Minibinder design against a Thermoprotei exonuclease

The target was an exonuclease from Thermoprotei, or possibly one domain of it.

Target sequence: MSVMLYIIVHNVSSVQRLTDIARFILTYTKKQEVPLLVLSRVSGSAAQTGLAEVSKLAYKLGRPILITEGLDDALQIIQPEKSFIVLSQGEQVNNILKELNENNKVALILPGSEAAFSKYEAALATPIKVDELSEENGIVPLIAITIHKIITYIRESRKI

The 92-residue starting minibinder: SKRAVRIIKQLIKTLKNMIFSGDDEYKDFAKNQMFNYVKKNAKDLDKEEKEEAIQALKDLKEFIKGNKGAKKDVKEPLLKLVDDLMKELKKN

Predicted structure:
Amino acid sequence: MSVMLYIIVHNVSSVQRLTDIARFILTYTKKQEVPLLVLSRVSGSAAQTGLAEVSKLAYKLGRPILITEGLDDALQIIQPEKSFIVLSQGEQVNNILKELNENNKVALILPGSEAAFSKYEAALATPIKVDELSEENGIVPLIAITIHKIITYIRESRKI
Amino acid sequence: SKRAVRIIKQLIKTLKNMIFSGDDEYKDFAKNQMFNYVKKNAKDLDKEEKEEAIQALKDLKEFIKGNKGAKKDVKEPLLKLVDDLMKELKKN
């Protein structure tokens, strides 16, 4: 009936960044819009302490998360009909919004760090970009604005 | 490989959260994501890794049995699915 968005945040190594991203996604989005948040390739201090904090938050909010080592693991598990990856080059997000409603299960892959994706990883999905935003504007703003644009579209399309 | 065992353990954690929160998506997750991952990757596990994954599933089974908040019509299909996952891991 309506699209289910599976959000994958890839390659976070900062505890503060991980916490901020997870809190935003798990509180701003609804379970009926985003049934699962995937955190792929979390490393460094984020892995040591941040994952426990995010897991407790997810449990408190009744929102499921999945932790994977690779982006390809995440996609293998989700098996989305269509996957989009936010890169510095790609189709403008506004141009793919209609395509979201043509699918039941869509993955949205977001960078968790600057230069988050290898060439192999970037090739796993259809590249999109958001207006003139890039990792230079900050990873958290990039994630938040992208999610806001997509979620707002999903919510508006459901009112009809 | 150890990677596959770790992912199976993470899938178990996700499933526990769905069951605890009353998320109706747990059936689809278990059948279509979790089972398919195990089926595809079971052959890449050595004997010790299979035993480790099976023990994690046994612990999940006990968690489900001990959950007084979950109704019988939720528990029984889920316990059967956990048994099917363990059987899949035991195939030679």
């Amino acid at each position: 009936m309506s699209v289910m968005l599976y959000i994958i945040v890839h390659n976070v190594s900062s505890v503060q960044r991980l916490t901020d991203i997870a809190r935003f996604i798990l509180t701003y989005t609804k379970k009926q819009e985003v049934p699962l948040l995937v955190l792929s390739r979390v490393s460094g201090s984020a892995a040591q302490t941040g994952l426990a904090e995010v897991s407790k938050l997810a449990y408190k909010l009744g929102r499921p998360i999945l932790i994977t080592e690779g982006l390809d693991d995440a996609l293998q598990i989700i098996q989305p009909e269509k996957s989009f990856i936010v890169l510095s080059q790609g189709e403008q997000v506004n141009n793919i919004l209609k395509e979201l409603n043509e699918n039941n299960k869509v993955a949205l892959i977001l960078p968790g760090s600057e230069a988050a994706f290898s060439k192999y990883e970037a090739a796993l999905a259809t590249p999109i970009k958001v207006d003139e935003l890039s990792e230079e504007n900050g990873i958290v703003p990039l994630i938040a604005i992208t999610i806001h644009k997509i979620i707002t579209y999903i919510r508006e399309s459901r009112k009809i | 490989s150890k990677r596959a065992v770790r992912i199976i353990k993470q899938l178990i954690k996700t499933l526990k959260n769905m069951i605890f929160s009353g998320d109706d998506e747990y059936k689809d997750f278990a059948k279509n994501q979790m089972f398919n991952y195990v089926k595809k990757n079971a052959k890449d596990l050595d004997k010790e890794e299979k035993e480790e994954a099976i023990q994690a599933l046994k612990d999940l089974k006990e968690f489900i049995k001990g959950n007084k908040g979950a109704k019988k019509d939720v528990k029984e299909p889920l316990l059967k699915l956990v048994d099917d996952l363990m059987k899949e891991l035991k195939k030679n």

The site centred on the target's I65 to I67 strand, the flanking loop residues P64 and E69, and a helix bearing D72, D73, Q76 and I77. Helix 1 of the binder ran from the acidic part of this surface, along the strand, to target Y59, while helix 2 met target Q76 and I77. All structures and binding outcomes here were computed, not measured.

Round 1. R3K/N17T made two replacements in helix 1 of the starting design. Binder R3 had rested against target E69 and formed salt bridges with D72 and D73, while binder N17 only grazed target A58, Y59, R63 and P64. The variant was expected to be a far weaker binder and was dropped. It could not be placed reliably on the target, so there were no contacts to explain the result.

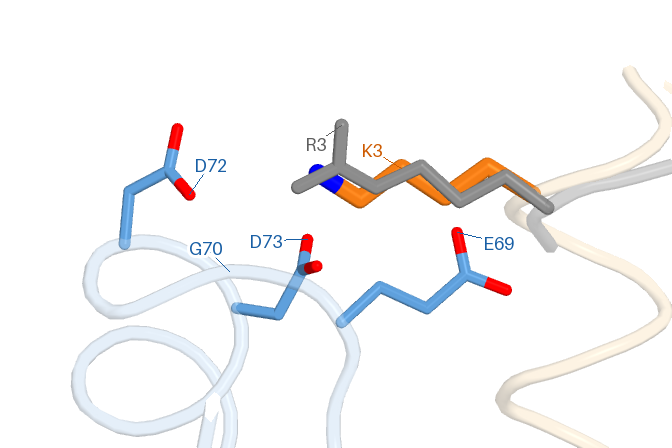
R3K overlaid on the earlier pose near target E69, D72 and D73, with the old side chain gray, the new one orange and target residues blue. The close-ups each come from a single predicted structure, whose polar contacts are dashed; a bond that most other predictions lack is treated as absent in the text.

Round 2. N17F/E25D put an aromatic ring at the lightly engaged binder position 17 and shortened E25, a helix 2 residue with no lasting target contact. A much weaker binder was predicted, and the starting design remained the current lead. No dependable pose emerged. The ring may have been too bulky beside target P64, though its effect could not be separated from that of E25D.

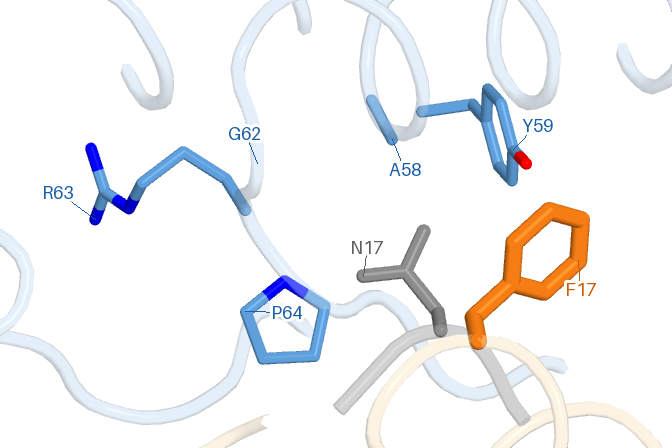
N17F overlaid on the earlier pose near target A58, Y59, R63 and P64.

Round 3. N17T/Q33M paired threonine at position 17 with a replacement of binder Q33, which had touched target I77 from helix 2. This design was expected to be a far stronger binder and became the current lead. T17 settled against target P64, and M33 reached target Y6, I77 and I78. Flexible, nonpolar methionine plausibly suited that hydrophobic patch better than an amide, although neither replacement was tested alone. Since N17T was acceptable here, suspicion for round 1 fell more on R3K.

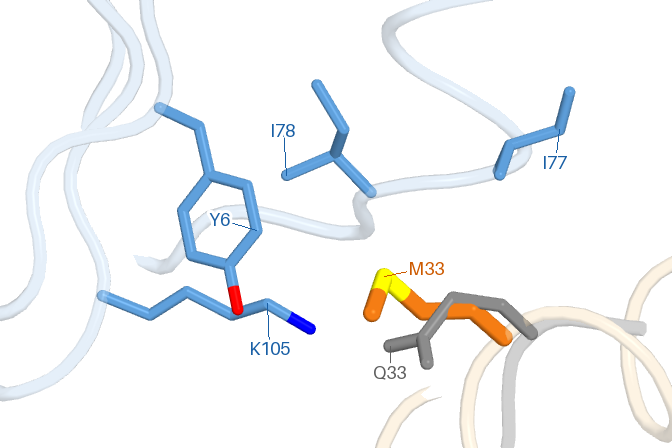
Q33M beside target Y6, I77, I78 and K105.

Round 4. F29Y/N41H altered two helix 2 residues at the margin of the interface, where F29 brushed target L36 and N41 brushed target Q76. The prediction was for a far weaker binder than the current lead. Y29 held no steady contact and H41 stayed marginal. The binder shifted, its R3 gaining hydrogen bonds to target Q76 and the D72 backbone, while its Q10, L11 and T17 lost packing against target I67, L66 and P64. The losses along the strand probably outweighed the new bonds.

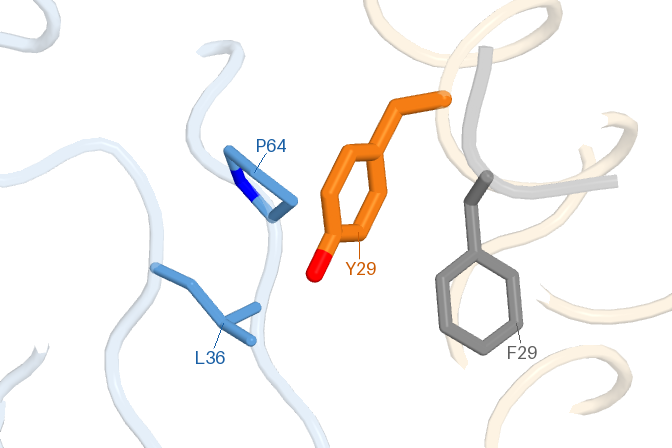
F29Y near target L36 and P64, with the old binder overlaid on the new pose.

Round 5. R3K/R6Q replaced both binder arginines facing the acidic patch, where R3 had paired with target D72 and D73, and R6 with target E69. The result was expected to be a weaker binder and was not kept. K3 retained a salt bridge only to target D73, and Q6 made no stable contact. Reduced charge pairing was the likely cost, since glutamine is neutral and lysine spans neighbouring carboxylates less readily than arginine.

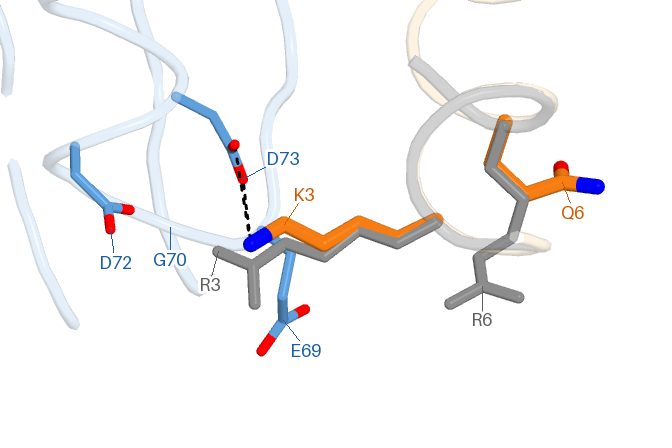
R3K/R6Q facing target E69, D72 and D73.

Round 6. E25F/Y26V changed adjacent residues in helix 2. Binder E25 had skimmed target M4 and P35, and binder Y26 had no persistent target contact. Expected to be a stronger binder, this variant took over as the current lead, carrying N17T/Q33M with it. F25 packed against target M4 and P35, while V26 stayed out of the interface. A ring probably covered those nonpolar side chains better than a carboxylate, though an indirect contribution from V26 remained possible.

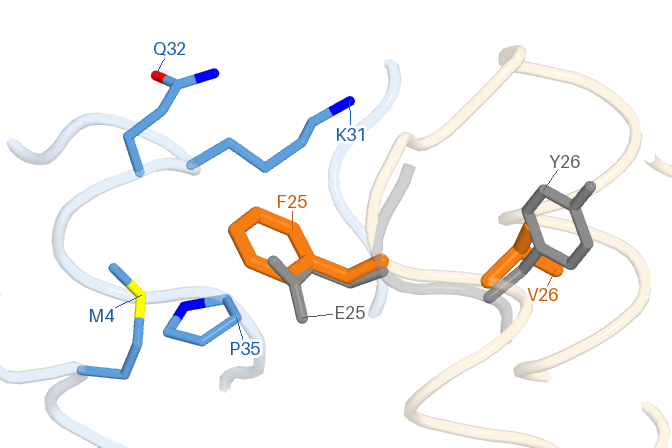
E25F/Y26V with target M4, K31, Q32 and P35.

Round 7. R3Q/Q10A neutralised binder R3, which bridged target D72 and D73 but also lay near the like-charged target R41, and trimmed binder Q10, which leaned on target I67. The pair was expected to make a much weaker binder. Q3 managed a hydrogen bond to target D73, and A10 scarcely reached target L66 and I67. Any relief from repulsion seemed too small to repay the lost salt bridges and packing.

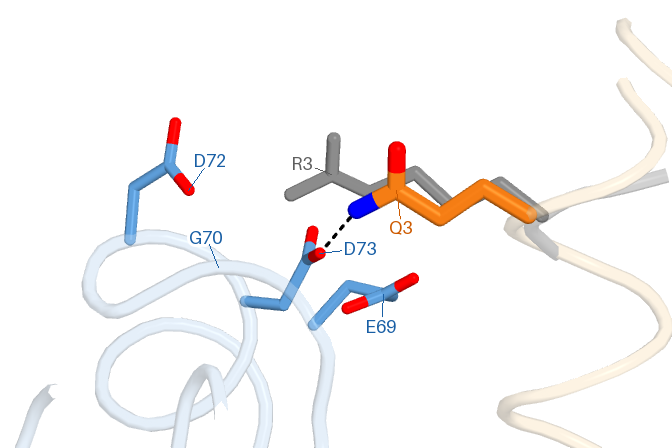
R3Q beside target E69, D72 and D73.

Round 8. In T17A/Y37Q, the outgoing threonine had only faint contact with target R63 and P64 in the current lead, whereas the tyrosine lay across target Q76 and I77. A far weaker binder was expected. A17 grazed target Y59, and Q37 kept only target I77. The pose moved, and although binder R6 gained a salt bridge to target D73, binder R3 lost its bridge to D72 and binder Q10 left target I67. The tyrosine ring may have helped brace the earlier orientation.

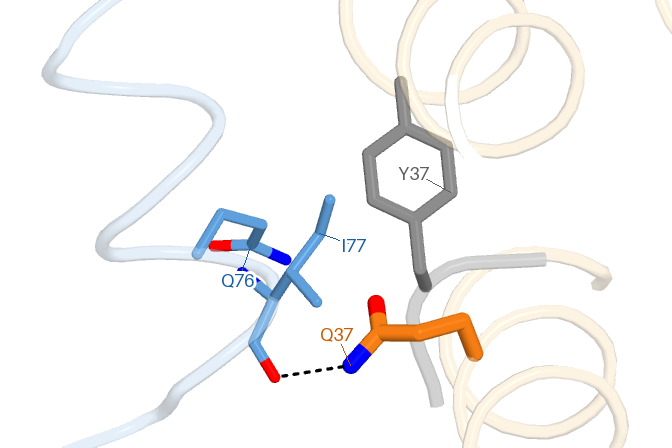
Y37Q next to target Q76 and I77.

Round 9. T17S/K27T removed a methyl group from binder T17, at the fringe of target R63 and P64, and replaced binder K27, which had no regular partner on the target. Predicted binding was about the same, so the current lead stood. S17 lightly touched target P64, T27 remained unengaged, and binder M33 lost its packing against target I78. Neither the methyl group nor that particular contact appeared essential.

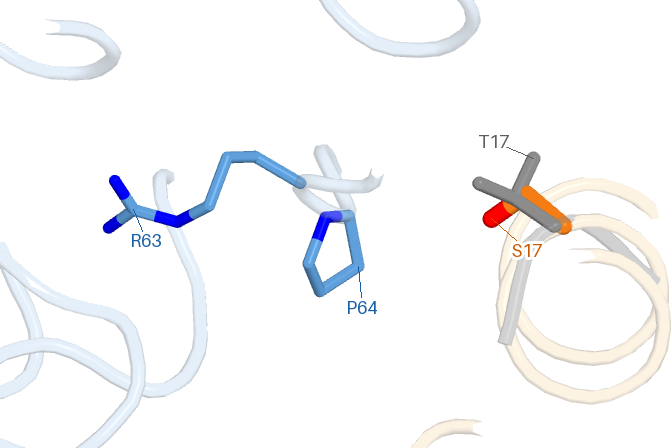
T17S near target R63 and P64.

Round 10. T14L/K40N replaced binder T14, which packed against target I65 and hydrogen-bonded to its backbone, and binder K40, which just reached target Q76. This variant was expected to be a far weaker binder. L14 lay against target P64 instead, and N40 had no steady contact. The binder shifted, bringing its I7 onto target Q76 and I77 but parting its Q10 and L11 from target I67 and L66. Leucine's side chain cannot form hydrogen bonds, so helix 1 may have lost an anchor to the strand.

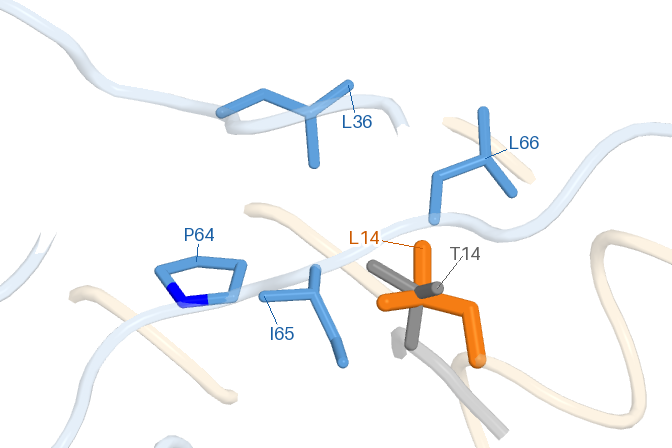
T14L among target L36, P64, I65 and L66.

Round 11. L11D/F25L changed two hydrophobic contacts, binder L11 on target L66 and I77, and binder F25 on target M4 and P35. The expectation was a much weaker binder, and no trustworthy pose was found. Burying a carboxylate between nonpolar side chains is costly, which made L11D the likelier cause, but losing the ring at position 25 could have contributed.

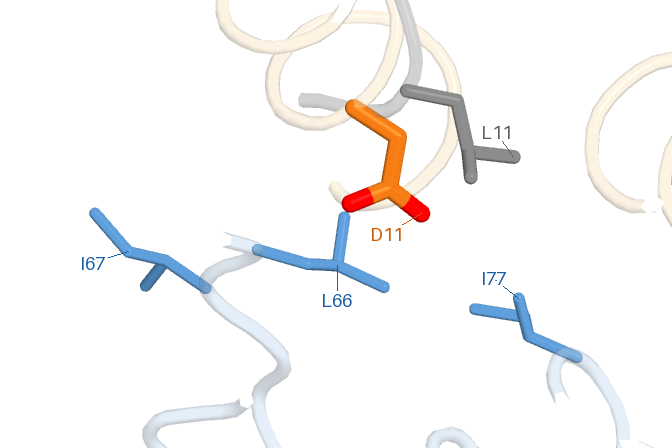
L11D overlaid on the earlier pose near target L66, I67 and I77.

Round 12. M18L/F25K put a branched side chain in place of binder M18, which rested on target P64, and a charged one in place of the ring covering target M4 and P35. It too was expected to be a far weaker binder, and its position on the target was uncertain. Lysine probably suited the nonpolar patch poorly. Yet earlier designs had docked with a charged glutamate there, so the positive charge near target K31, or the shape of L18, may also have mattered.

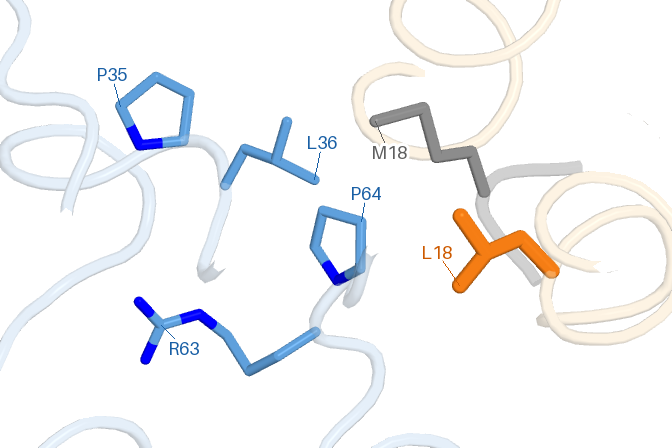
M18L with target P35, L36, R63 and P64.

Round 13. T14D/F20Y exchanged the threonine bonded to the target I65 backbone for aspartate and added a hydroxyl to binder F20, which lay against target Y59. The modelled outcome was a far weaker binder. Y20 kept that contact, but D14 now touched target L66 and I67 and bonded to the I67 backbone. Binder F25 and F29 gained packing, while binder L11 lost target L66 and binder R3 lost target E69. Together with round 10, this suggested that a small, neutral partner for target I65 was hard to substitute.

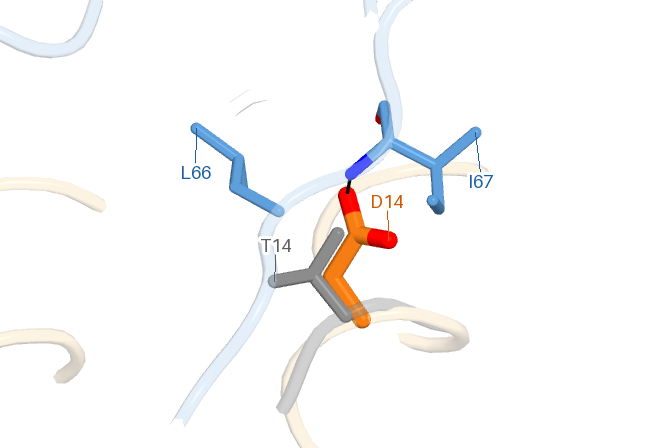
T14D near target L66 and I67, with the old binder overlaid on the new pose.

Round 14. R6W/M33Q replaced the arginine paired with target E69 and returned binder M33, which spanned target Y6, I77 and I78, to glutamine. Relative to the current lead, a weaker binder was expected. W6 found packing on target I67 and T68, and Q33 touched only target I77. The new aromatic contact apparently did not make up for the combined loss of the salt bridge and the methionine's reach.

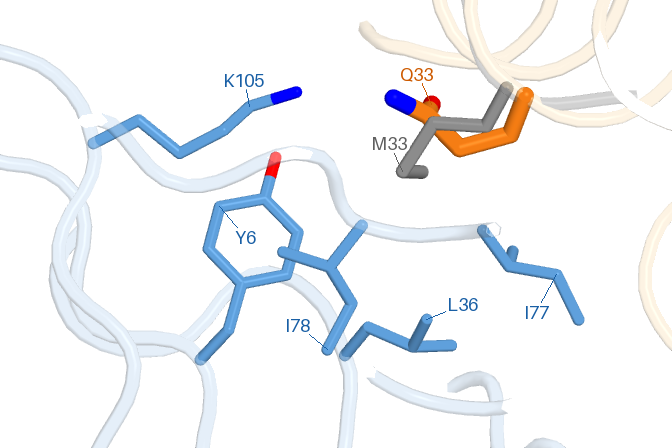
M33Q beside target Y6, L36, I77 and I78.

Round 15. L11I/S21A moved the branch point of binder L11, seated on target L66 and I77, and removed the hydroxyl of binder S21, which met target G62. The variant was expected to be a much weaker binder and was set aside. I11 kept only target I77, and A21 had no lasting contact. Binder F20 and M33 also lost their packing on target Y59 and I78. Exact shape seemed to matter at one or both replaced positions.

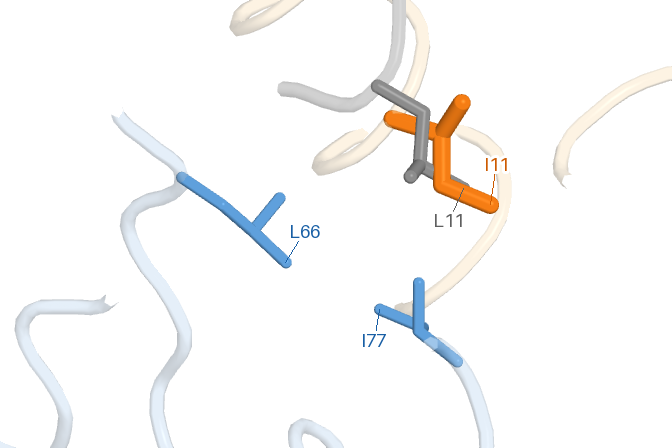
L11I against target L66 and I77.

The best design overall was the one from round 6, carrying N17T/E25F/Y26V/Q33M. It was expected to be a far stronger binder than the starting design, and its interface was predicted with confidence.

Final sequence: SKRAVRIIKQLIKTLKTMIFSGDDFVKDFAKNMMFNYVKKNAKDLDKEEKEEAIQALKDLKEFIKGNKGAKKDVKEPLLKLVDDLMKELKKN

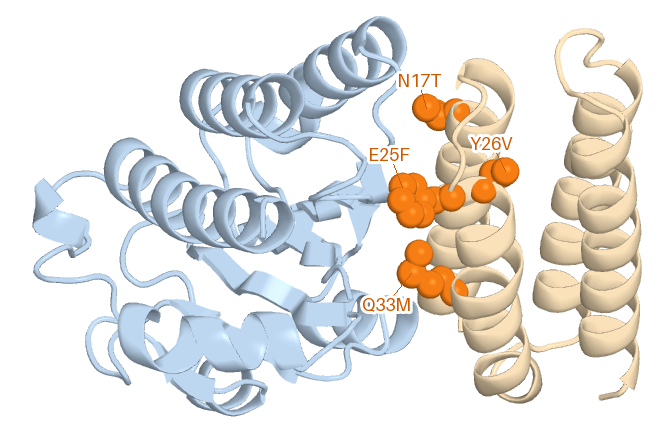
The final complex, with the target pale blue, the binder pale orange and the N17T/E25F/Y26V/Q33M side chains as orange spheres.

For this target, the predictions favored a binder whose helix 1 offered arginines at positions 3 and 6 to target E69, D72 and D73. Along the target strand they favored glutamine at binder position 10, leucine at 11 and a threonine at 14 bonded to the target I65 backbone. Binder I7, M18, F20 and S21 extended that face, a small hydroxyl-bearing residue sufficed at 17, and binder D23 paired with target K31. On helix 2, the preference was for broad hydrophobic coverage, with phenylalanine at 25 over target M4 and P35, methionine at 33 against target Y6, I77 and I78, and tyrosine at 37 across target Q76 and I77.

Because replacements came in pairs, these single-position preferences remained inferences. On that footing, the changes to avoid were removing the arginines, placing charge at binder positions 11, 14 or 25, adding bulk at 14 or 17, and making any replacement, however conservative, that loosened helix 1 from the target strand.